Side-chain chemistry of a nanobody against katanin p80

How can a small binder grip a largely helical surface on which oily and charged side chains lie close together? Covering the oily ones is favorable, but a polar group stripped of its water needs a new partner. A nanobody faces this problem on a katanin p80 subunit C-terminal domain-containing protein from seed plants.

Target sequence: MVVQQMWGRKDVKGLISALEKMSDHAVSADIVGVLIDKSDIITLDLCTCLLPVLTSLLDSKMDRHLGICMEILLKLVKTFGPLIHSTLSAGPSVGIDIQAEQRLERCNLCFIELEKISRSLLSLTRKGGSIAKSALELNLALQGMDKFMQSNMKNHSLD

Starting nanobody: QLQLVESGGGLVQPGGSLRLSCAASGFTFSTYLMAWVRQPHGKGLEYIATILSDGSRTWYSDSVKGRFTISRDNAKNTLYLQMNSLKPEDTAMYYCARLLIRGGEYRFGYKGQGTQVTVSS

Predicted structure:
Amino acid sequence: MVVQQMWGRKDVKGLISALEKMSDHAVSADIVGVLIDKSDIITLDLCTCLLPVLTSLLDSKMDRHLGICMEILLKLVKTFGPLIHSTLSAGPSVGIDIQAEQRLERCNLCFIELEKISRSLLSLTRKGGSIAKSALELNLALQGMDKFMQSNMKNHSLD
Amino acid sequence: QLQLVESGGGLVQPGGSLRLSCAASGFTFSTYLMAWVRQPHGKGLEYIATILSDGSRTWYSDSVKGRFTISRDNAKNTLYLQMNSLKPEDTAMYYCARLLIRGGEYRFGYKGQGTQVTVSS
């Protein structure tokens, strides 16, 4: 009932925030399953809220939850990965651009969460079967972003 | 309003230990990479260590690896630096910072007021 009310009000961000607080893998999996079918409503802003829920869902012991989680993760990475990479790589803009700074912050948050997800995938690649195949596909999709995090840790600007 | 407040510095003899703390507020601490940097008097900032948002991964500069340990307690919004086997060259003002990636590099998005560590006999 709460899910249908939030859909009817188009308060998807509020719904996802409630999922994070509930920490219920079965409820999260059901709602994520609905989002897969409605993926055109997923914005970058929504992605920042959704990724922590997906990180938690990867701890589920149910293969159905893991399958749903990895399906939407792959869709998010394919959809937003290029934007995240290009945004994090772009030099400072001239002047004040509040929207660009907000996009940069959102891309940073997504990138950090995807790094956590990438590490969680390592154990899943060892399970065998369709879960392992999905984890490998997702890990490959994340390689460009993971290289970005790891390769720059020693080369940083302090100014 | 974003705030980072460092504490735990002081005067210590060579070979001694100190534990620095950084209290964070005004942002969702648990979602960000955090770092320690230091500035010896009259010199530039030196990178020390970084920790991933959930604490699961850490990185260290070569000058402190094996002697210093970065950690975090996300329930308390607090970052820590355990410093062991301190040397006179560790004398500096120590800052915690939130990290952001911009222009393909890690940039310090903010740093606090610092806490002084002095290693002298």
């Amino acid at each position: 009932m709460v899910v249908q009310q939030m859909w009817g009000r188009k308060d998807v961000k509020g719904l996802i925030s409630a999922l994070e607080k509930m920490s219920d893998h079965a409820v999260s999996a059901d709602i994520v399953g609905v989002l897969i079918d409605k993926s055109d409503i997923i914005t970058l802003d929504l992605c920042t809220c959704l990724l922590p829920v997906l990180t938690s869902l990867l701890d589920s012991k149910m293969d159905r939850h893991l399958g749903i989680c990895m399906e939407i993760l792959l869709k998010l990475v394919k959809t937003f990965g290029p934007l995240i990479h290009s945004t994090l790589s772009a030099g400072p803009s001239v002047g004040i651009d509040i929207q660009a700074e907000q996009r940069l912050e959102r891309c940073n948050l997504c990138f950090i969460e995807l790094e956590k997800i990438s590490r969680s995938l390592l154990s899943l690649t060892r399970k065998g079967g369709s879960i392992a195949k999905s984890a490998l596909e997702l890990n490959l999709a994340l390689q460009g972003m993971d290289k970005f995090m790891q390769s720059n840790m020693k080369n940083h600007s302090l100014d | 309003q974003l705030q980072l407040v460092e504490s735990g510095g002081g005067l210590v003899q060579p070979g001694g230990s100190l534990r620095l703390s950084c209290a964070a507020s005004g942002f969702t601490f648990s979602t960000y990479l955090m770092a320690w940097v230091r500035q010896p008097h009259g010199k530039g900032l030196e990178y020390i260590a970084t920790i991933l948002s959930d604490g699961s991964r850490t990185w260290y500069s070569d000058s402190v690896k094996g002697r210093f340990t970065i950690s975090r307690d996300n329930a308390k919004n607090t970052l820590y630096l355990q410093m062991n086997s301190l040397k006179p060259e560790d004398t500096a003002m120590y800052y915690c910072a939130r990290l952001l990636i911009r222009g393909g590099e890690y940039r310090f998005g903010y740093k606090g007021q610092g806490t002084q560590v002095t290693v002298s006999s």

All structures and binding outcomes here are computed predictions, not measurements. Numbering runs sequentially along each chain, without an antibody scheme, and residues belong to the nanobody unless marked as the target's. Each mutant is built from and compared with the baseline, the best design so far.

Problem: Should isoleucine 101 to alanine, with glutamate 105 to isoleucine, go into the affinity-maturation round?

Solution: No; predicted binding falls sharply. Ile101 nestles against target Leu88, Phe111 and Phe148, whereas the nanobody's Glu105 only grazes target Ser157. The mutant cannot be placed reliably. Alanine probably leaves that hydrophobic patch uncovered, though neither change is tested alone.

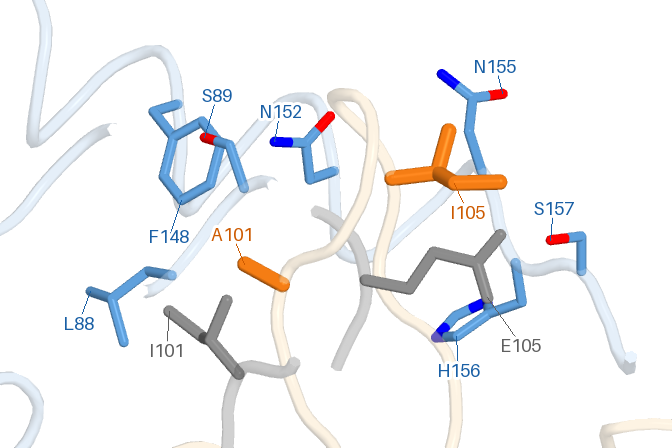
Isoleucine 101 to alanine and glutamate 105 to isoleucine, with old side chains gray, new ones orange, and target residues, including Leu88, Phe148 and Ser157, blue. These views use one predicted model apiece and draw its polar contacts as dashes; a bond that most other predictions lack is treated as absent in the text.

Problem: Does threonine 31 to arginine weaken the interaction?

Solution: No, the modelled interaction tightens greatly, and Arg31 joins the baseline. Threonine hardly reaches the target. Arginine forms a salt bridge with target Glu113, hydrogen-bonds to the backbone of target Thr48 and lies against target Pro52 and Leu109. Both its length and its charge appear useful.

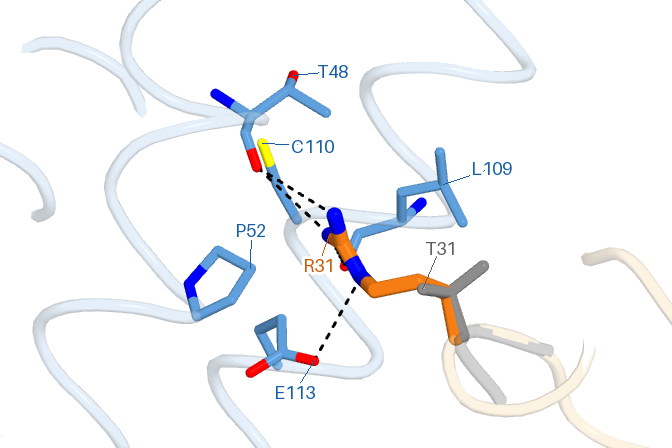
Threonine 31 to arginine, with target Thr48, Pro52, Leu109 and Glu113.

Problem: Does binding get worse or better with tyrosine 32 to phenylalanine?

Solution: Worse, the prediction says. The ring still rests on target Leu109, but without the hydroxyl it cannot hydrogen-bond to target Glu105, which likely explains the cost. Some packing against target Lys116 and Arg119 also disappears.

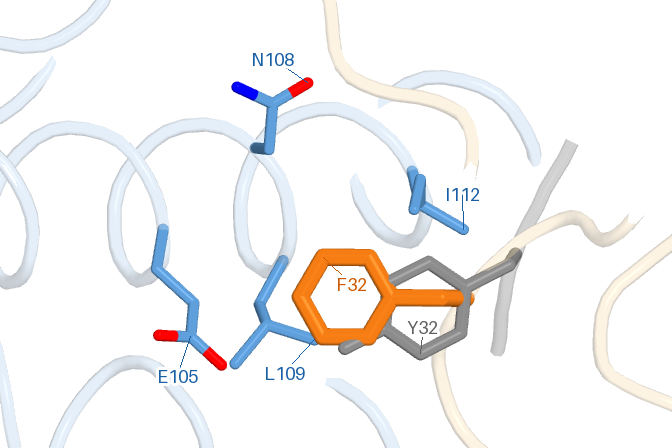
Tyrosine 32 to phenylalanine, with target Glu105 and Leu109.

Problem: Should arginine 31 to asparagine, with tyrosine 106 to leucine, go forward?

Solution: No; the pair is predicted to undermine binding. Asn31 loses arginine's salt bridge and hydrogen bond. Leu106 gives up tyrosine's hydrogen bonds to the backbone of target Phe148 and Met149, but its own backbone bonds to target Asn152. This mutant alone cannot separate the two effects.

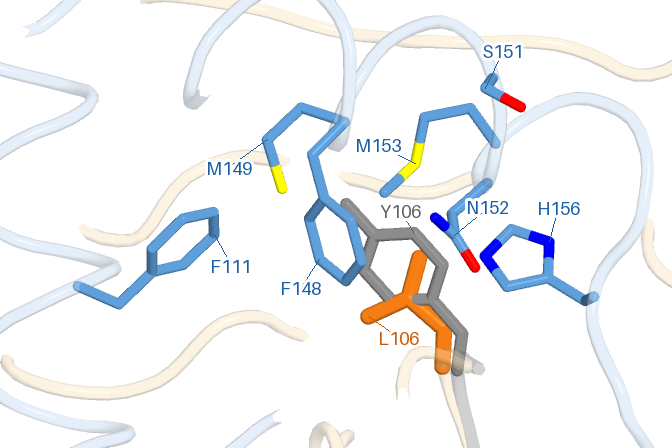
Tyrosine 106 to leucine, with target Phe148, Met149, Asn152 and Met153.

Problem: Does arginine 31 to asparagine alone weaken the interaction?

Solution: Yes, the computed interaction weakens greatly. Asparagine merely brushes target Leu109 and, being short and neutral, seems unable to replace the bridge to target Glu113. The drop is milder when Leu106 accompanies it, hinting that the leucine partly compensates.

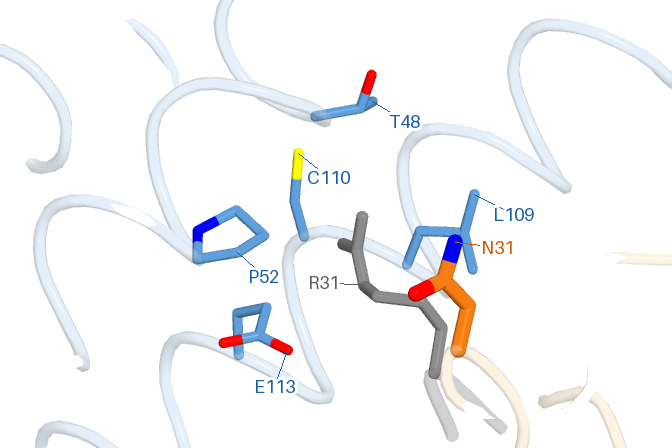
Arginine 31 to asparagine, with target Thr48, Leu109 and Glu113.

Problem: Is binding worse or better with serine 56 to glutamine and leucine 100 to threonine?

Solution: Most likely neither; predicted binding is about the same, and the baseline stays. Position 56 loses a glancing contact with target Arg119, and Thr100 only skims target Asn108, where leucine sits snugly. Neither contact appears to matter much.

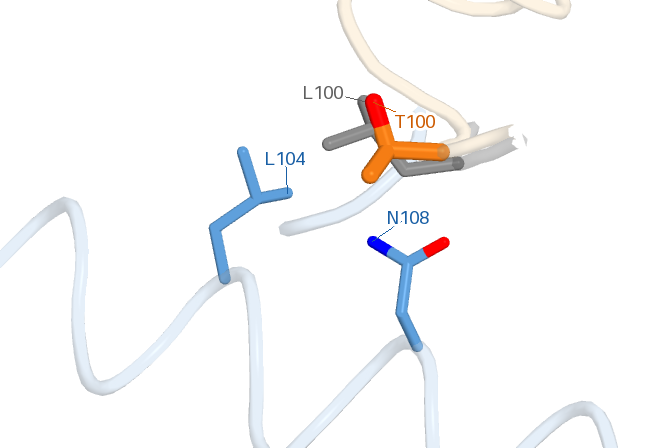
Leucine 100 to threonine, with target Leu104 and Asn108.

Problem: Should serine 53 to valine, with arginine 102 to leucine, enter affinity maturation?

Solution: No; expected binding is far poorer. Ser53 sits at the fringe of the interface, while Arg102 pairs with target Glu101 and leans on target Pro92 and Leu104. Losing that salt bridge is a plausible cause, but the mutant yields no trustworthy structure, and valine may contribute.

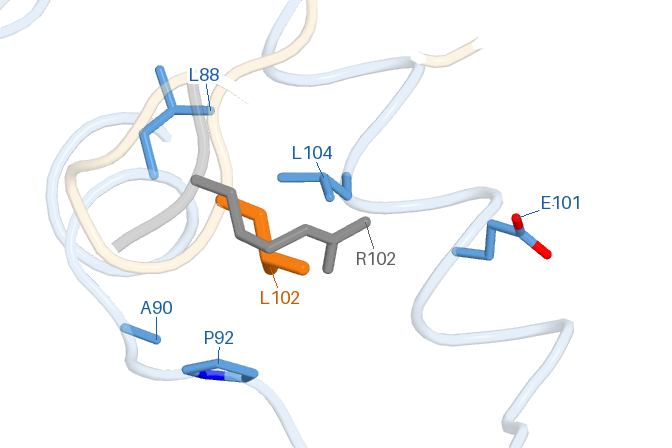
Arginine 102 to leucine, with target Pro92, Glu101 and Leu104.

Problem: Does aspartate 54 to tryptophan weaken the interaction?

Solution: Yes, it weakens the predicted interaction. Aspartate touches target Lys116, and tryptophan extends to target Glu115 and Arg119 as well. However, the nanobody's Leu52, Arg57 and Trp59 all lose packing, suggesting that the large ring gains its place at its neighbors' expense.

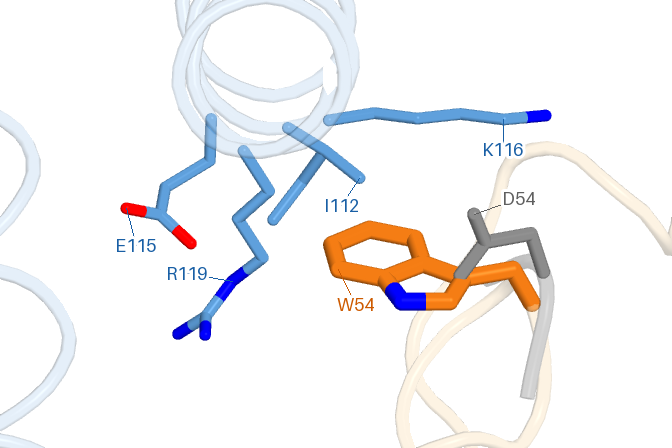
Aspartate 54 to tryptophan, with target Glu115, Lys116 and Arg119.

Problem: Does binding get worse or better with arginine 31 to glutamate and arginine 57 to leucine?

Solution: Far worse, by prediction, and no dependable complex emerges. In the baseline, these arginines form salt bridges with target Glu113 and Glu115, respectively. Neither replacement can do so, and Glu31 would presumably repel target Glu113.

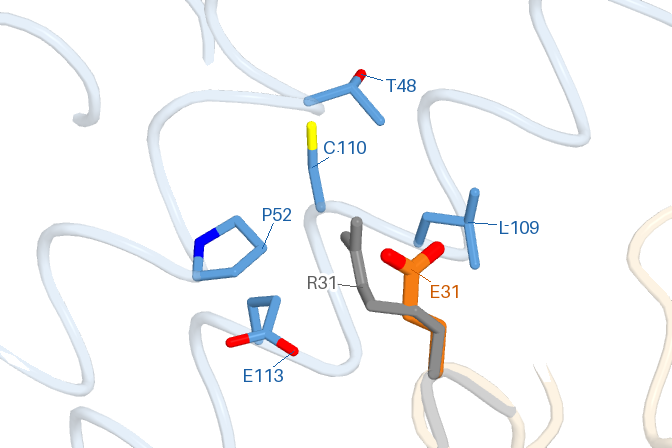
Arginine 31 to glutamate, laid onto the baseline's pose, with target Thr48, Leu109 and Glu113.

Problem: Should tyrosine 106 to isoleucine, with glycine 109 to serine, go forward?

Solution: Yes; predicted binding improves, and both enter the baseline. Ile106 trades tyrosine's hydrogen bonds for packing against target Asn152, Met153 and His156, plus a bond between its backbone and that of target Ser157. Ser109, like the glycine before it, makes no lasting contact. A better fit along the target's terminal loop may explain the gain, although serine could help indirectly.

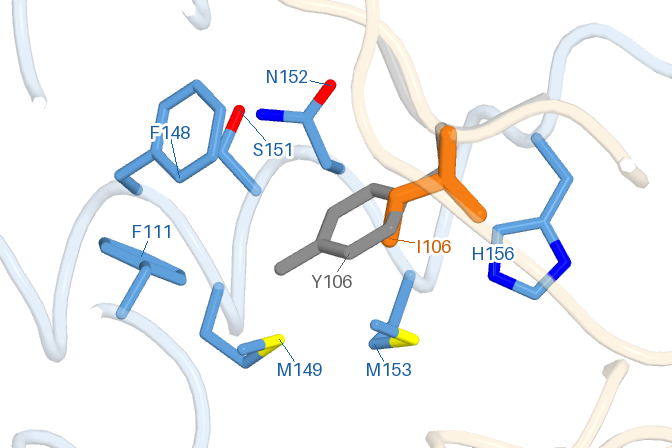
Tyrosine 106 to isoleucine, with target Phe148, Asn152, Met153 and His156.

Problem: Does leucine 33 to lysine, with arginine 57 to isoleucine, weaken the interaction?

Solution: Yes, the modelled interaction is much weaker. Lys33 keeps leucine's contact with target Met153, but Ile57 loses both the salt bridge to target Glu115 and the packing on target Arg119. New contacts elsewhere do not compensate. The missing bridge is the likelier cause, though a charge beside methionine may also be costly.

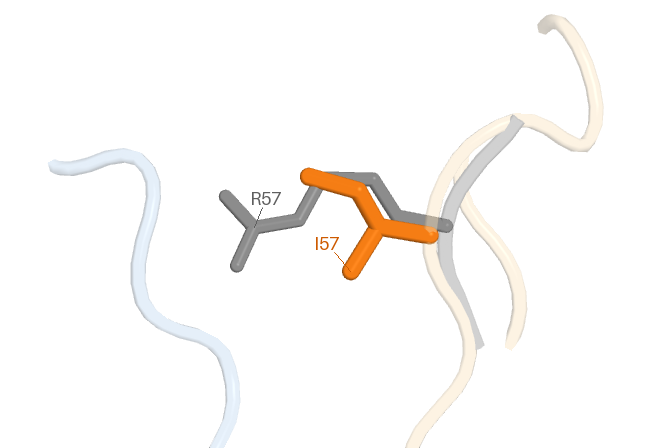
Arginine 57 to isoleucine, with the old binder laid onto the new pose.

Problem: Is binding worse or better with tyrosine 32 to isoleucine and arginine 102 to leucine?

Solution: Much worse, as computed. Ile32 still meets target Leu109, and Leu102 still meets target Leu104, but the hydrogen bond to target Glu105 and the salt bridge to target Glu101 vanish. Hydrophobic contact alone seems a poor substitute beside these acidic residues.

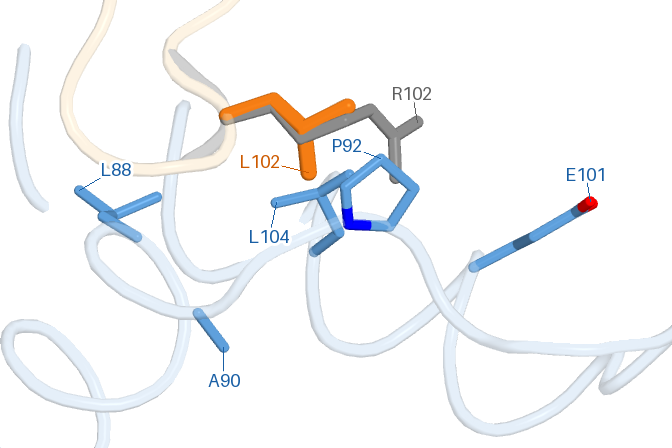
Arginine 102 to leucine, with target Pro92, Glu101 and Leu104.

Problem: Should leucine 52 to tyrosine, with leucine 99 to arginine, go into the affinity-maturation round?

Solution: Yes; the pair is predicted to boost binding, and both join the baseline. Leu52 simply rests against target Glu115 and Lys116. Tyr52 hydrogen-bonds to target Glu115 and the backbone of target Ile112 and Lys116, and reaches target Met149. Where Leu99 has no stable contact, Arg99 hydrogen-bonds to target Asn152 and lies along target Met153. Either change could supply the gain.

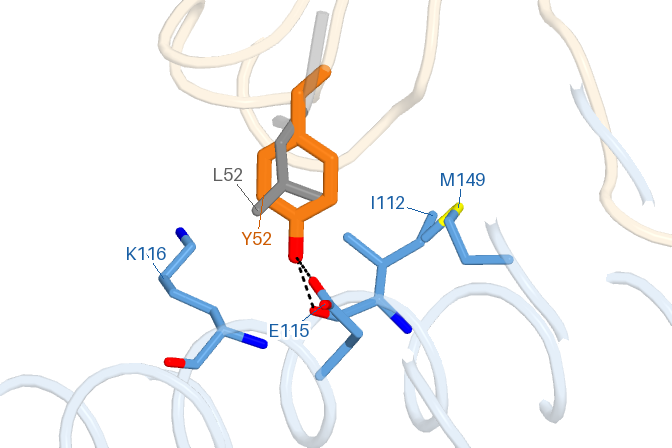
Leucine 52 to tyrosine, with target Ile112, Glu115, Lys116 and Met149.

Problem: Does tyrosine 52 to leucine, with serine 53 to isoleucine, weaken the interaction?

Solution: Yes, predicted binding drops steeply, leaving no convincing arrangement of the chains. Leucine cannot make tyrosine's side-chain hydrogen bonds, and isoleucine adds bulk where serine just grazes target Ile112 and Lys116. Both may hurt.

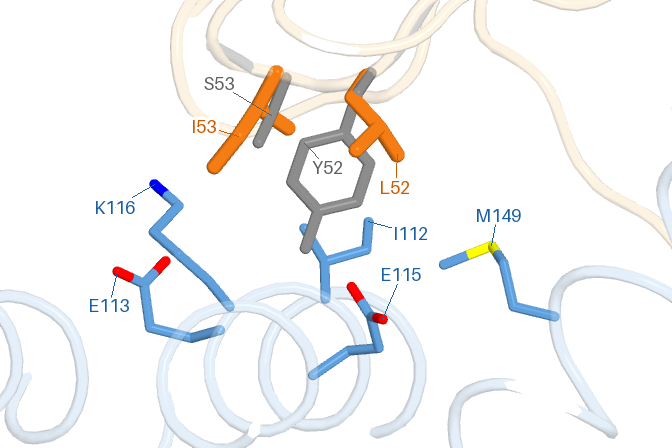
Tyrosine 52 to leucine and serine 53 to isoleucine, laid onto the baseline's pose, with target Ile112, Glu115 and Lys116.

Problem: Does binding get worse or better with tyrosine 52 to alanine and aspartate 54 to isoleucine?

Solution: Far worse is the prediction, and the mutant's placement is uncertain. Asp54 makes only faint contact with target Lys116 in this baseline, so removing tyrosine's ring and hydroxyl is the more probable cause, though it is not isolated.

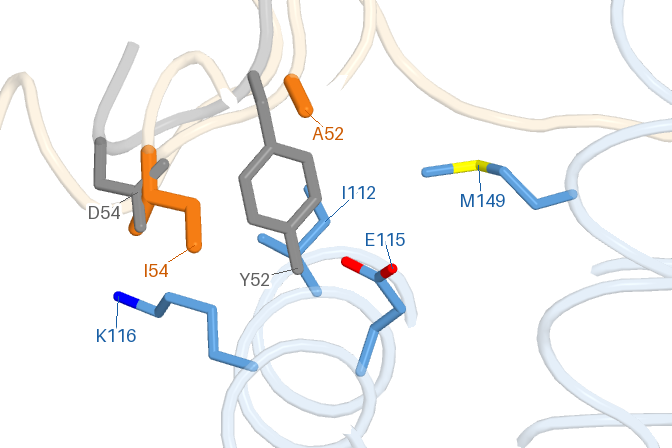
Tyrosine 52 to alanine and aspartate 54 to isoleucine, with target Glu115, Lys116 and Met149.

Problem: Should arginine 31 to asparagine, with isoleucine 106 to phenylalanine, go forward?

Solution: No; computed binding suffers badly. Asn31 again forfeits the bridge to target Glu113. Phe106 makes a backbone hydrogen bond to target His156 but loses isoleucine's packing against target Asn155, His156 and Leu158. Since Asn31 alone is very costly in an earlier baseline, phenylalanine's share is unclear.

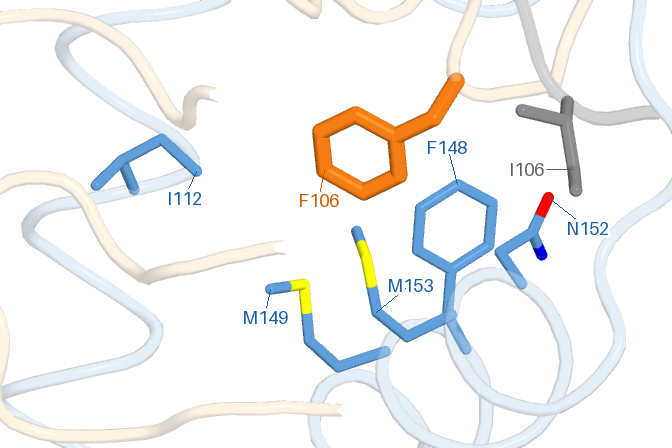
Isoleucine 106 to phenylalanine, with the old binder laid onto the new pose, beside target Phe148, Met149 and Met153.

The best design of the series carries threonine 31 to arginine, leucine 52 to tyrosine, leucine 99 to arginine, tyrosine 106 to isoleucine and glycine 109 to serine. Its interface is modelled with confidence, and it is predicted to bind far better than the start.

Its sequence: QLQLVESGGGLVQPGGSLRLSCAASGFTFSRYLMAWVRQPHGKGLEYIATIYSDGSRTWYSDSVKGRFTISRDNAKNTLYLQMNSLKPEDTAMYYCARRLIRGGEIRFSYKGQGTQVTVSS

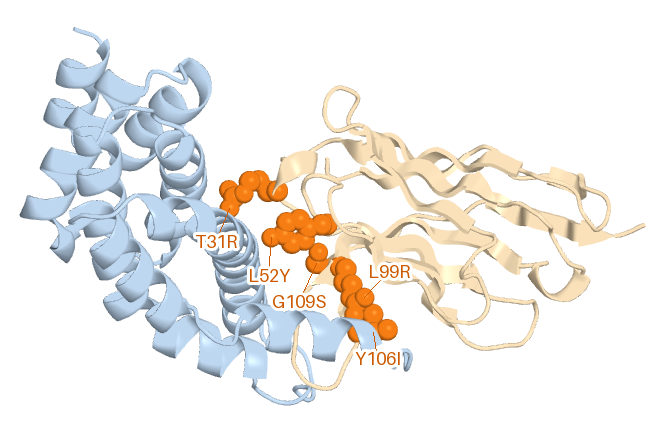
The whole final complex, with the target pale blue, the binder pale orange and side chains that differ from the start as orange spheres.

The predictions favor a binder that gives the target's glutamates polar partners while covering the hydrophobic residues nearby. Single changes give the clearest support to a long, positive arginine at 31 for target Glu113 and a tyrosine hydroxyl at 32 for target Glu105. Paired changes point to arginines at 57 and 102 for target Glu115 and Glu101, and to Tyr52 with Arg99, which combine hydrogen bonding with packing.

Also on the evidence of pairs, the predictions favor a sizable hydrophobic side chain at 101, against target Phe111 and Phe148, and an aliphatic one at 106, along the target's terminal loop. Positions 56 and 100 appear more tolerant. What the predictions disfavor is a short or acidic side chain at 31, tryptophan at 54, possibly branched hydrophobic residues at 53, and trading a salt bridge to the target's glutamates for oily contact alone.